# Reading a Three-Helix Binder Against a DUF5050 Domain

The feature that stands out at this site is a tryptophan. It sits on a loop near the end of the target chain, just before a strand that offers an acidic side chain and then an oily one. The target is a DUF5050 domain-containing protein, and the sequence shown may be only one domain of it.

Target sequence: MNSDGSNQTNISNNPTYNVSPSWSPDGKKIVFVSKRDGNREIYIMNSDGSNQTNISNNPSFDIAPSWSPDGKKIVFTSSRNGNWEIYSIKLN

Starting binder, a 92-residue minibinder: SRGDKDIFLSLVKEAISYIESIKGKKLSKEEMREVLRYKREGFSLYDDIMREHESRPDKLYTEEEKEMMFEAFEALAQALTEIIATYEYQNQ

Computed backbone of the complex, before any changes:
Amino acid sequence: MNSDGSNQTNISNNPTYNVSPSWSPDGKKIVFVSKRDGNREIYIMNSDGSNQTNISNNPSFDIAPSWSPDGKKIVFTSSRNGNWEIYSIKLN
Amino acid sequence: SRGDKDIFLSLVKEAISYIESIKGKKLSKEEMREVLRYKREGFSLYDDIMREHESRPDKLYTEEEKEMMFEAFEALAQALTEIIATYEYQNQ
Repeated sequence: MNSDGSNQTNISNNPTYNVSPSWSPDGKKIVFVSKRDGNREIYIMNSDGSNQTNISNNPSFDIAPSWSPDGKKIVFTSSRNGNWEIYSIKLN
Repeated sequence: SRGDKDIFLSLVKEAISYIESIKGKKLSKEEMREVLRYKREGFSLYDDIMREHESRPDKLYTEEEKEMMFEAFEALAQALTEIIATYEYQNQ
């Protein structure tokens, strides 16, 4: 129960606005939304908060990221085309 | 404000259409129940905020109201992308 997202406590306590965190399936990485670059973008970090990297690189709103079960993709919602649509990005 | 619910509804429709198009399946009863719960809770919040907004002379949303509305939308978006991420993986 506590590890399935229903009791996800604020573990991405980043100094900027951070929402929608999601653990990778192997527990080693966290994906989240941050406004640190002036707009909502999707970031990945290690579970200890290190190595925070911007992966969306789009000037529009990118929110609600989720890992695929194998950890190779992130599905998210974006307003990049003027409408809210669902996207995926392949990691690596 | 009338369009705020449209954004909510549009995301739900987009997510359902996306899953059906790539899976040839409908959401399970449990998945649909969860999506509908987020939708009901978000609409209830939007109704309360819109009622309060309409009662004010300037008819402007406060920053807190905007944050609450966005958070409700983000929660729905998160539930949908979590479902979609699983379906994309299983459809490989």

That tryptophan is the target's Trp84, followed by Glu85 and Ile86. Nearby lie a second strand (Val75, Phe76, Thr77) and a loop running from Ile63 to Asp70. In the starting design, helix 1 of the binder places Ile7 on Trp84, Leu11 on Ile86, and Glu14 on Glu85 and Ile86. Helix 3 covers the rest, from Phe70 to Tyr89. Every structure here, and every change in binding, is computed by a model that judges predicted interfaces; nothing has been measured.

## Tyrosine for Ala77, serine for Gln78, leucine for Tyr89

This variant changes three helix 3 residues of the starting design, the first parent sequence. The binder's Ala77 packs on the target's Thr77. Gln78 rests on Ala64 and hydrogen-bonds through its side chain to Ser66 and to the backbone of Pro65. Tyr89 covers Pro69 and Asp70.

Predicted binding is greatly reduced, and the parent sequence stands. The model cannot place the new side chains with confidence, so there are no new contacts to read. Serine is shorter than glutamine and tyrosine much bulkier than alanine, so lost reach and crowding are both plausible, but the swaps came together and neither can be singled out.

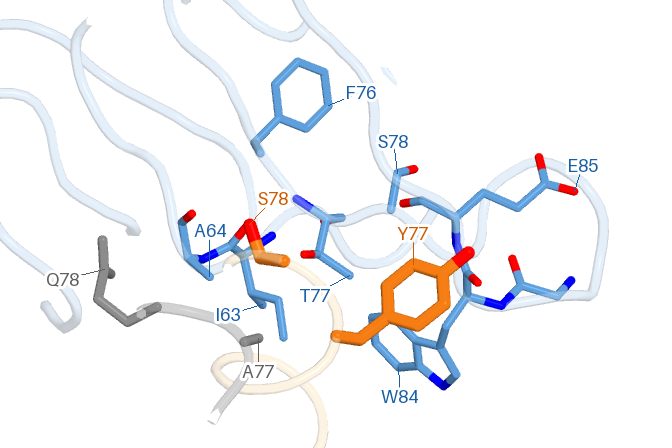
Tyrosine in place of Ala77 and serine in place of Gln78, laid onto the earlier pose, with old side chains gray, new ones orange, and target residues including Ile63, Ala64 and Trp84 blue. Dashes in these pictures mark polar contacts in a single prediction; the text counts only contacts that most of the models share.

## Serine for Glu82, glutamine for Ala85 and Glu88

Three more helix 3 positions change here. The binder's Glu82 hydrogen-bonds to the target's Ser66 through its own backbone, not its side chain. Ala85 packs on Val75, and Glu88 forms a salt bridge with Lys73.

The variant falls far behind in the prediction, so none of the swaps is kept. Again the model settles on no reliable placement for the new residues. Glutamine is larger and more polar than alanine, which may suit the oily Val75 poorly, and at position 88 it gives up the charge that pairs with Lys73. The combined test cannot separate these effects.

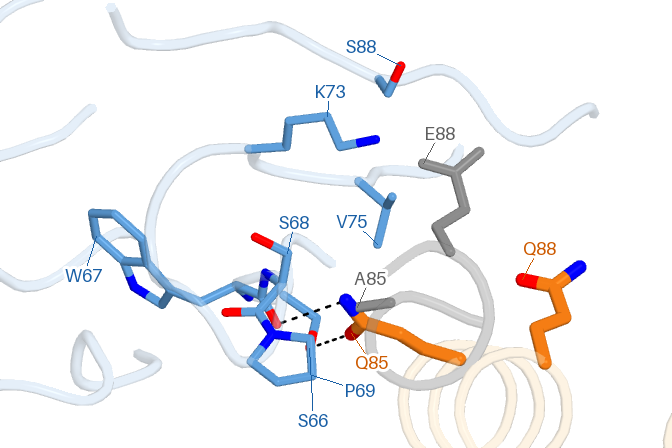
Glutamine in place of Ala85 and of Glu88, with target residues including Ser66, Pro69, Lys73 and Val75.

## Glutamine for Phe70

A single swap puts glutamine in place of Phe70 on helix 3. In the parent sequence, this phenylalanine packs against the target's Arg40, Phe61, Ile63 and Trp84.

The modelled interface improves by a large margin, and Gln70 is carried forward into a new parent sequence. Glutamine itself holds no steady contact with the target. The gains lie on helix 2, where the binder's Lys39 now forms a salt bridge with Glu85 and packs on Ile86, and Phe43 packs on Thr77. In exchange, the binder's Glu74 lets go of Ile63 and Ile84 lets go of Val75. The benefit probably comes from this rearrangement rather than from glutamine as a contact, though the contacts do not show why the swap triggers it.

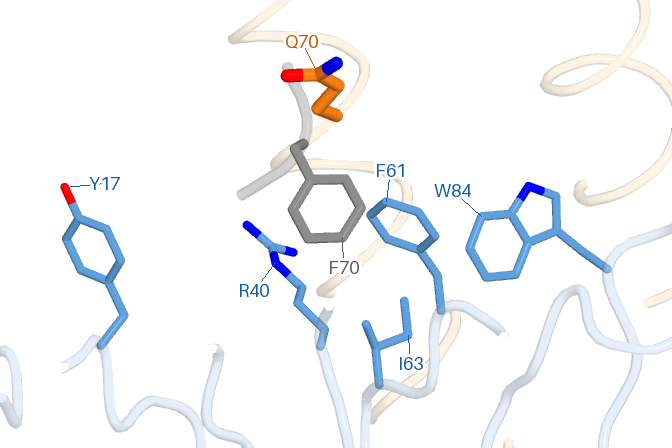
Glutamine in place of Phe70, with the target's Tyr17, Arg40, Phe61, Ile63 and Trp84.

## Tryptophan for Asp47

The next variant puts tryptophan in place of Asp47 on helix 2. The aspartate only grazes the target's Asn83 and Trp84.

Predicted binding drops sharply, and Asp47 stays. Trp47 finds no lasting place on the target, and the helix 2 contacts disappear: the binder's Lys39 leaves Glu85 and Ile86, and Phe43 leaves Thr77. Glu14 now packs on Ile86, and Gln70 on Arg40 and Phe61. Losing the Lys39 charge pair is a likely part of the cost; here the large aromatic side chain brings no contact of its own to offset it.

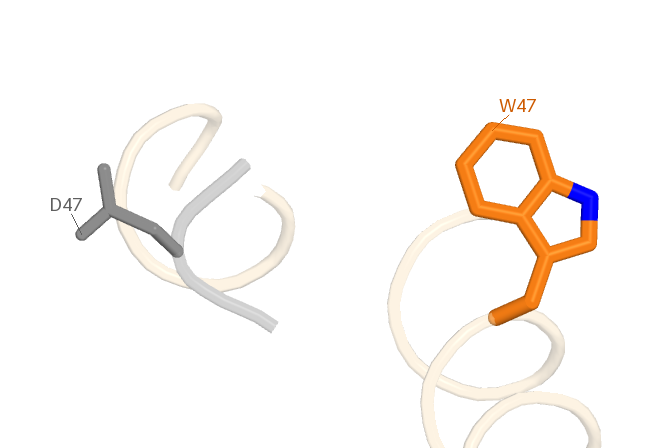
Tryptophan in place of Asp47, with the old binder laid onto the new pose and no target residue close enough to be drawn.

## Methionine for Leu80

Here methionine stands in place of Leu80 on helix 3, where the leucine packs on the target's Ile86.

Predicted binding is essentially unchanged, and the parent sequence keeps its leucine. Methionine makes only a glancing contact with Ile86, while the binder's Asp47 now packs on Asn83 and hydrogen-bonds to the backbone of Trp84. Leucine and methionine are both oily and similar in size, which probably explains the small effect.

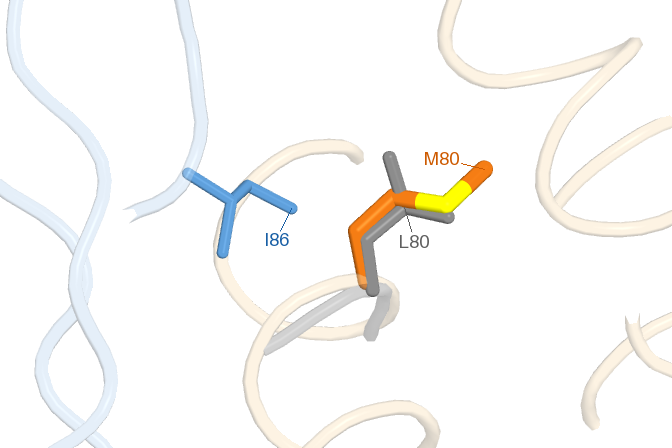
Methionine in place of Leu80, beside the target's Ile86.

## Arginine for Lys39, histidine for Gln78, tryptophan for Thr81

This variant alters one residue on helix 2 and two on helix 3. The binder's Lys39 pairs with Glu85 and packs on Ile86. Gln78 keeps its contacts with Ala64, Pro65 and Ser66. Thr81 hydrogen-bonds to Ser66 and to the backbone of Ala64, and packs among Ala64, Val75, Phe76 and Ile86.

It comes out far behind in the prediction, and all three swaps are dropped. None of the replacements is placed with confidence. Tryptophan is much larger than threonine, and a residue with so many close neighbors may have little room to grow. That is only a suspicion, since the three changes were made together.

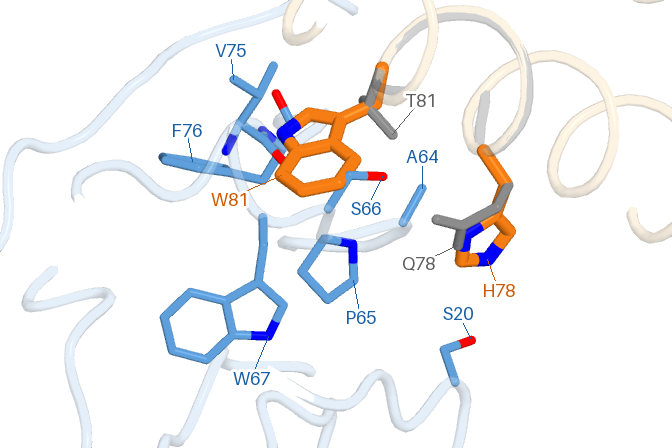
Tryptophan in place of Thr81 and histidine in place of Gln78, laid onto the earlier pose, with target residues including Ala64, Ser66, Val75 and Phe76.

## Alanine for Val12, tryptophan for Asp47, valine for Thr86

Tryptophan in place of Asp47 returns, now with alanine in place of Val12 on helix 1 and valine in place of Thr86 on helix 3. Val12 has no steady target contact, Asp47 brushes Asn83 and Trp84, and Thr86 lightly meets Pro69.

Predicted binding is clearly improved. All three swaps join Gln70 in the new parent sequence. Trp47 now packs on the target's Gly82, Asn83 and Trp84, while Ala12 still touches nothing and Val86 meets Pro69 as lightly as before. Aromatic contact with Trp84 is a reasonable source of the gain, yet the same tryptophan fared badly alone, so the credit belongs to the set. The contacts do not reveal what the two companions contribute.

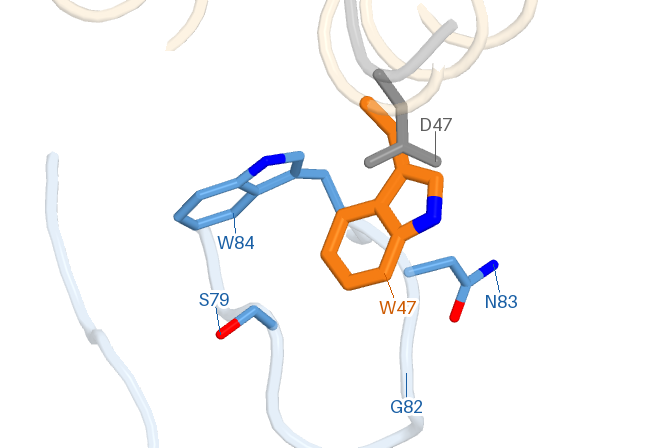
Tryptophan in place of Asp47, with the target's Ser79, Gly82, Asn83 and Trp84.

## Methionine for Leu80, with Trp47 in place

The Leu80 swap to methionine recurs in the new parent sequence, where the leucine only skims the target's Ile86.

The prediction shows no meaningful change, and Leu80 remains. This time methionine packs on Ile86 more fully than leucine does. The added contact seems to be worth little, in keeping with the exchange of one oily side chain for another of similar size.

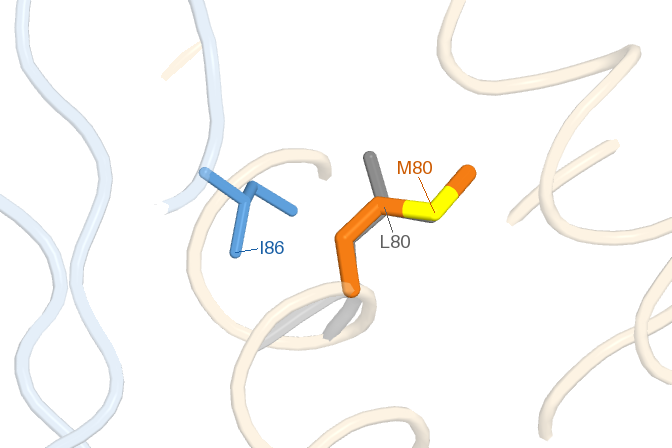
Methionine in place of Leu80 in the newer parent sequence, beside the target's Ile86.

## Phenylalanine for Gln70

This swap puts phenylalanine in place of Gln70, restoring the starting residue in a changed setting. The glutamine has no steady contact with the target.

The variant comes out plainly ahead in the prediction. Phe70 is carried forward, alongside Ala12, Trp47 and Val86. It packs on the target's Arg40 and Ile63. An oily aromatic ring suits Ile63 better than a polar glutamine does, which may explain the gain. The earlier benefit of glutamine suggests that the value of this position depends on how the rest of the binder sits.

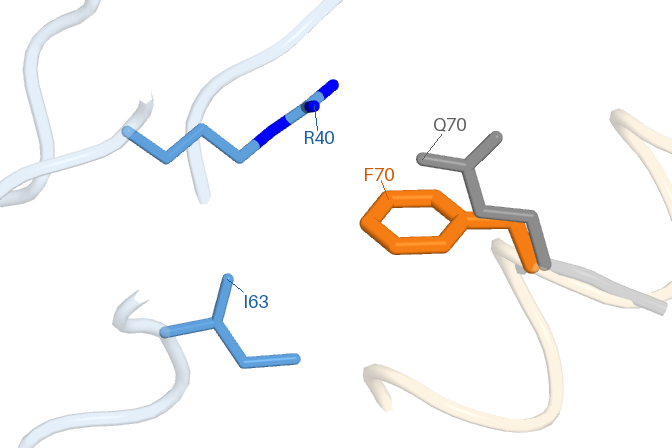
Phenylalanine in place of Gln70, with the target's Arg40 and Ile63.

## Tyrosine for Leu80

Tyrosine now takes the place of Leu80, which barely meets the target's Ile86 in the parent sequence.

The modelled interface deteriorates badly, and leucine stays. Tyr80 does pack on Ile86, but other contacts go: the binder's Lys39 with Ile86, Phe43 with Glu85, and Thr81 with Ala64. The bulkier side chain probably displaces its neighbors, so one gained contact costs several.

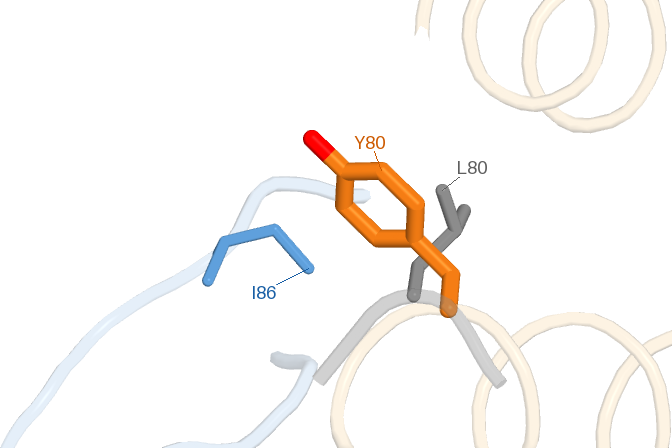
Tyrosine in place of Leu80, beside the target's Ile86.

## Leucine for Ala77

Leucine in place of Ala77 is the only change. The small alanine packs on the target's Thr77.

Predicted binding is strongly reduced, and Ala77 is retained. The model offers no dependable position for the leucine. Since leucine is as oily as this spot could ask for, size is the likelier problem.

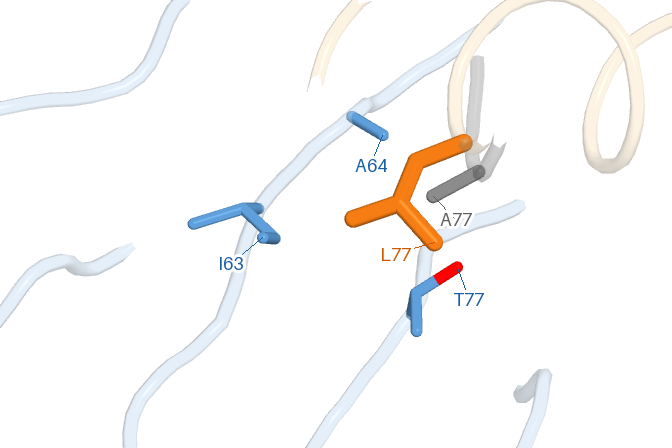
Leucine in place of Ala77, with the target's Ile63, Ala64 and Thr77.

## Arginine for Lys39, phenylalanine for Ala77, leucine for Ala85

The parent's Lys39 pairs with the target's Glu85 and packs on Ile86, Ala77 packs on Thr77, and Ala85 on Val75. All three binder residues change at once.

The result is a large predicted loss, and the parent sequence carries on. No new side chain has a trustworthy placement. Arginine keeps the positive charge, whereas both alanines give way to much larger groups, so crowding on helix 3 is a fair guess that this variant cannot confirm.

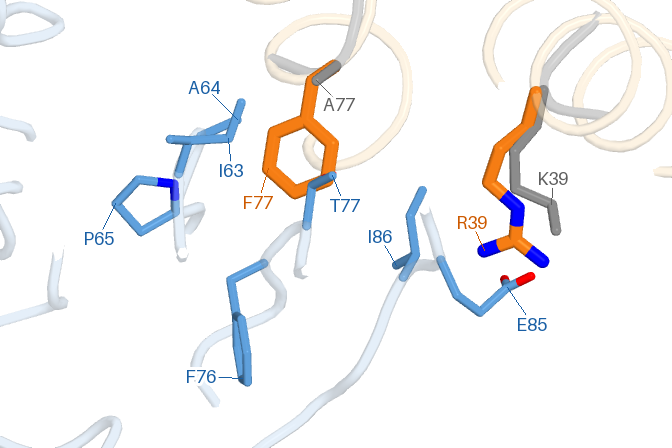
Phenylalanine in place of Ala77 and arginine in place of Lys39, laid onto the earlier pose, with target residues including Ile63, Thr77, Glu85 and Ile86.

## Arginine for Glu82

Arginine in place of Glu82 reverses the charge at a residue whose backbone hydrogen-bonds to the target's Ser66.

Predicted binding holds steady, and the parent keeps glutamate. The backbone hydrogen bond to Ser66 survives. Because the side chain is not the part making that contact, its charge probably matters little.

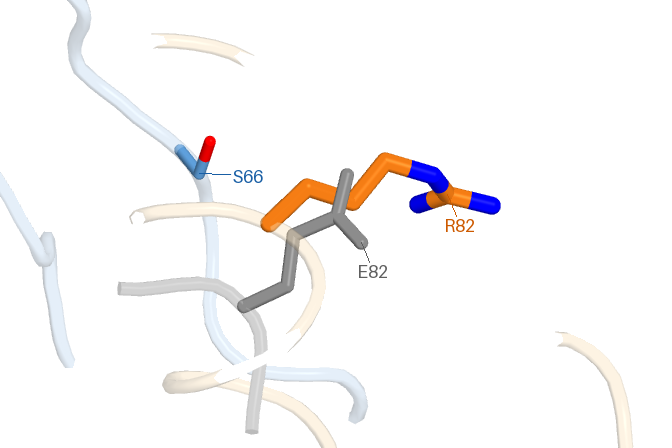
Arginine in place of Glu82, beside the target's Ser66.

## Methionine for Phe70, tyrosine for Phe73, glutamate for Tyr89

Three aromatic residues on helix 3 change together. The binder's Phe70 packs on Arg40 and Ile63, Phe73 on Ile63 and Trp84, and Tyr89 on Pro69 and Asp70.

The variant lands far behind the parent sequence, and none of the swaps is kept. The replacements cannot be placed reliably. Glutamate at 89 would bring a negative charge toward the target's Asp70, a likely source of repulsion, but its share of the loss is unknown.

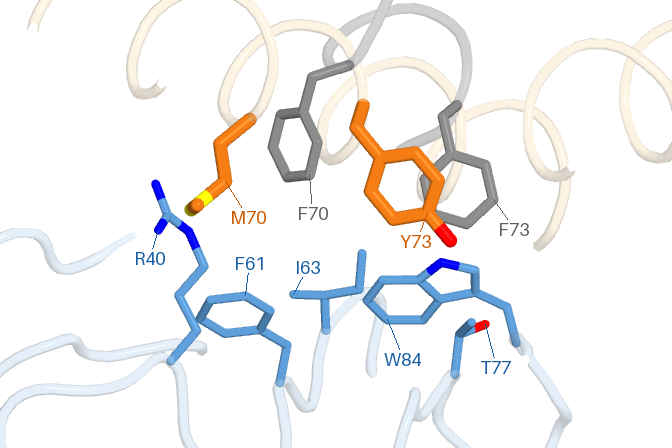
Tyrosine in place of Phe73 and methionine in place of Phe70, with target residues including Arg40, Ile63 and Trp84.

## Leucine for Lys39

Leucine alone replaces Lys39, which pairs with the target's Glu85 and packs on Ile86.

Predicted binding suffers a large loss, and the lysine stays. Leu39 makes no steady contact with the target. Leucine is oily enough for Ile86 but has no charge to offer Glu85, so the lost salt bridge is the probable reason.

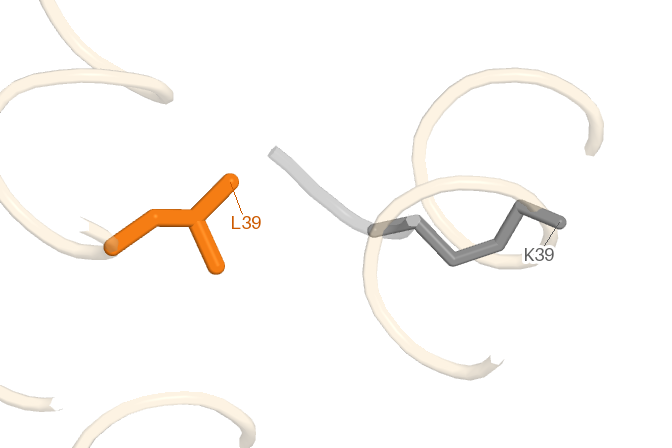
Leucine in place of Lys39, with the old binder laid onto the new pose and no target residue close enough to be drawn.

## Leucine for Phe70, alanine for Glu74, methionine for Ala77

The parent's Phe70 packs on the target's Arg40 and Ile63, Glu74 lightly touches Val19, Ile63 and Ala64, and Ala77 packs on Thr77. This variant changes all three.

It fares far worse in the prediction, and the parent sequence is unchanged. The model has no firm placement for any replacement. Leucine lacks the aromatic ring of phenylalanine, and methionine is much larger than alanine; either could hurt, and the variant does not say which does.

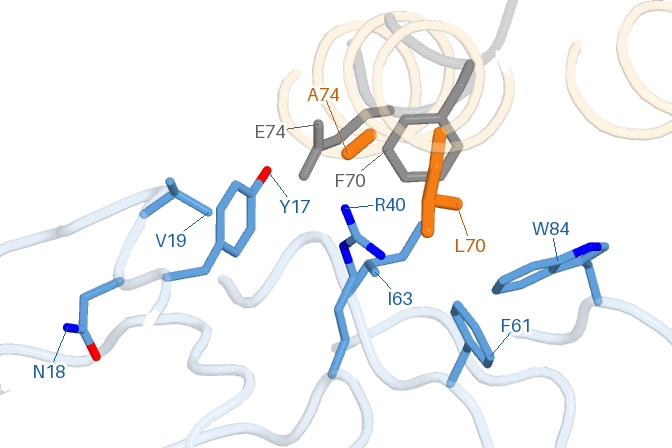
Leucine in place of Phe70 and alanine in place of Glu74, with target residues including Val19, Arg40, Ile63 and Trp84.

## Asparagine for Ala77

Asparagine in place of Ala77 is a more modest increase in size, but a polar one, at the residue that packs on the target's Thr77.

Predicted binding again falls steeply, and alanine remains. The asparagine has no reliable pose. It is still larger than alanine, and its polarity may add to the difficulty.

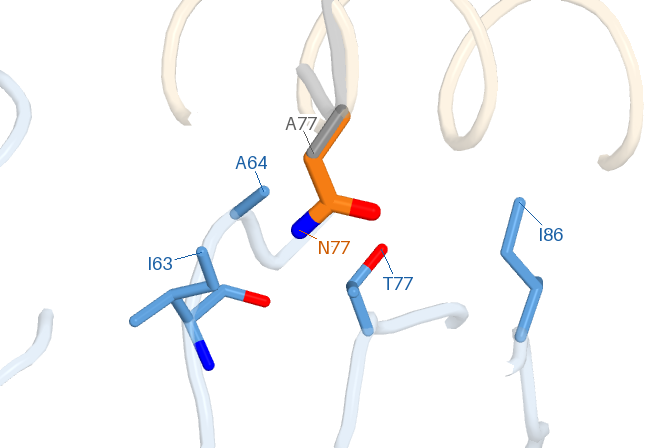
Asparagine in place of Ala77, laid onto the earlier pose, with the target's Ile63, Ala64, Thr77 and Ile86.

## Aspartate for Glu88

Aspartate in place of Glu88 shortens the side chain but keeps its charge. In this parent sequence, Glu88 has no steady target contact.

The prediction barely moves, and glutamate stays. Aspartate touches nothing lasting either, so there is little contact here to gain or lose.

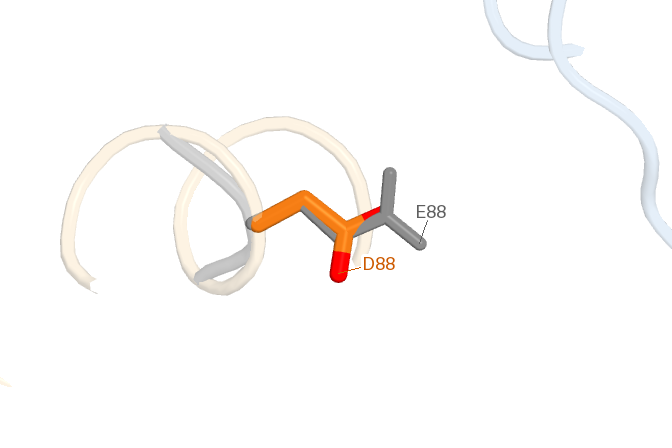
Aspartate in place of Glu88, with no target residue close enough to be drawn.

## The best design

The overall best is the parent sequence carrying alanine in place of Val12, tryptophan in place of Asp47 and valine in place of Thr86, with the original Phe70 restored. Its predicted binding is far ahead of the starting design's.

Final binder sequence: SRGDKDIFLSLAKEAISYIESIKGKKLSKEEMREVLRYKREGFSLYWDIMREHESRPDKLYTEEEKEMMFEAFEALAQALTEIIAVYEYQNQ

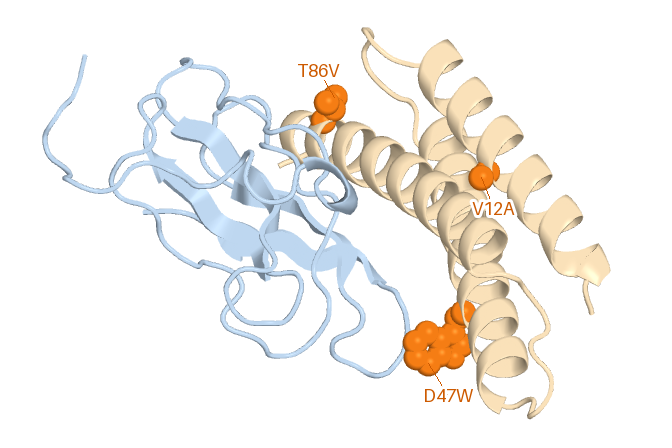
The whole final complex, with the target pale blue, the binder pale orange, and the side chains that differ from the start shown as orange spheres.

## What this target wants from a binder

The predictions favor a binder that reaches the target's Trp84, Glu85 and Ile86 from helix 2 while helix 3 lies along Ala64 to Ser66 and the strand from Val75 to Thr77.

On helix 2, position 39 needs a positive charge for Glu85. Leucine there is costly by itself, and arginine was seen only in failing combinations, so lysine is the safer choice. Phe43 and Tyr46 supply aromatic contact around Trp84 and were never varied. Tryptophan at 47 can join them, but it is favored only with its companion swaps; alone, in an earlier parent, it did harm.

On helix 3, position 77 should stay small. Leucine and asparagine each fail alone, and tyrosine, phenylalanine and methionine fail in company. Position 85 probably wants alanine too, though it was changed only alongside other residues. Phenylalanine at 70 is favored in the final setting, yet glutamine was better than phenylalanine in the starting one, so this position should be judged in context.

Gln78 and Thr81 offer polar side chains to the loop around Ser66, while Phe73 and Tyr89 offer aromatic ones to Trp84 and Pro69. Keeping all four is prudent, but none was tested alone. Position 80 accepts leucine or methionine, not tyrosine. Glu82 tolerates arginine because its contact runs through the backbone, or so it appears, and Glu88 tolerates aspartate. What to avoid, above all, is added bulk at Ala77 and the loss of positive charge at Lys39.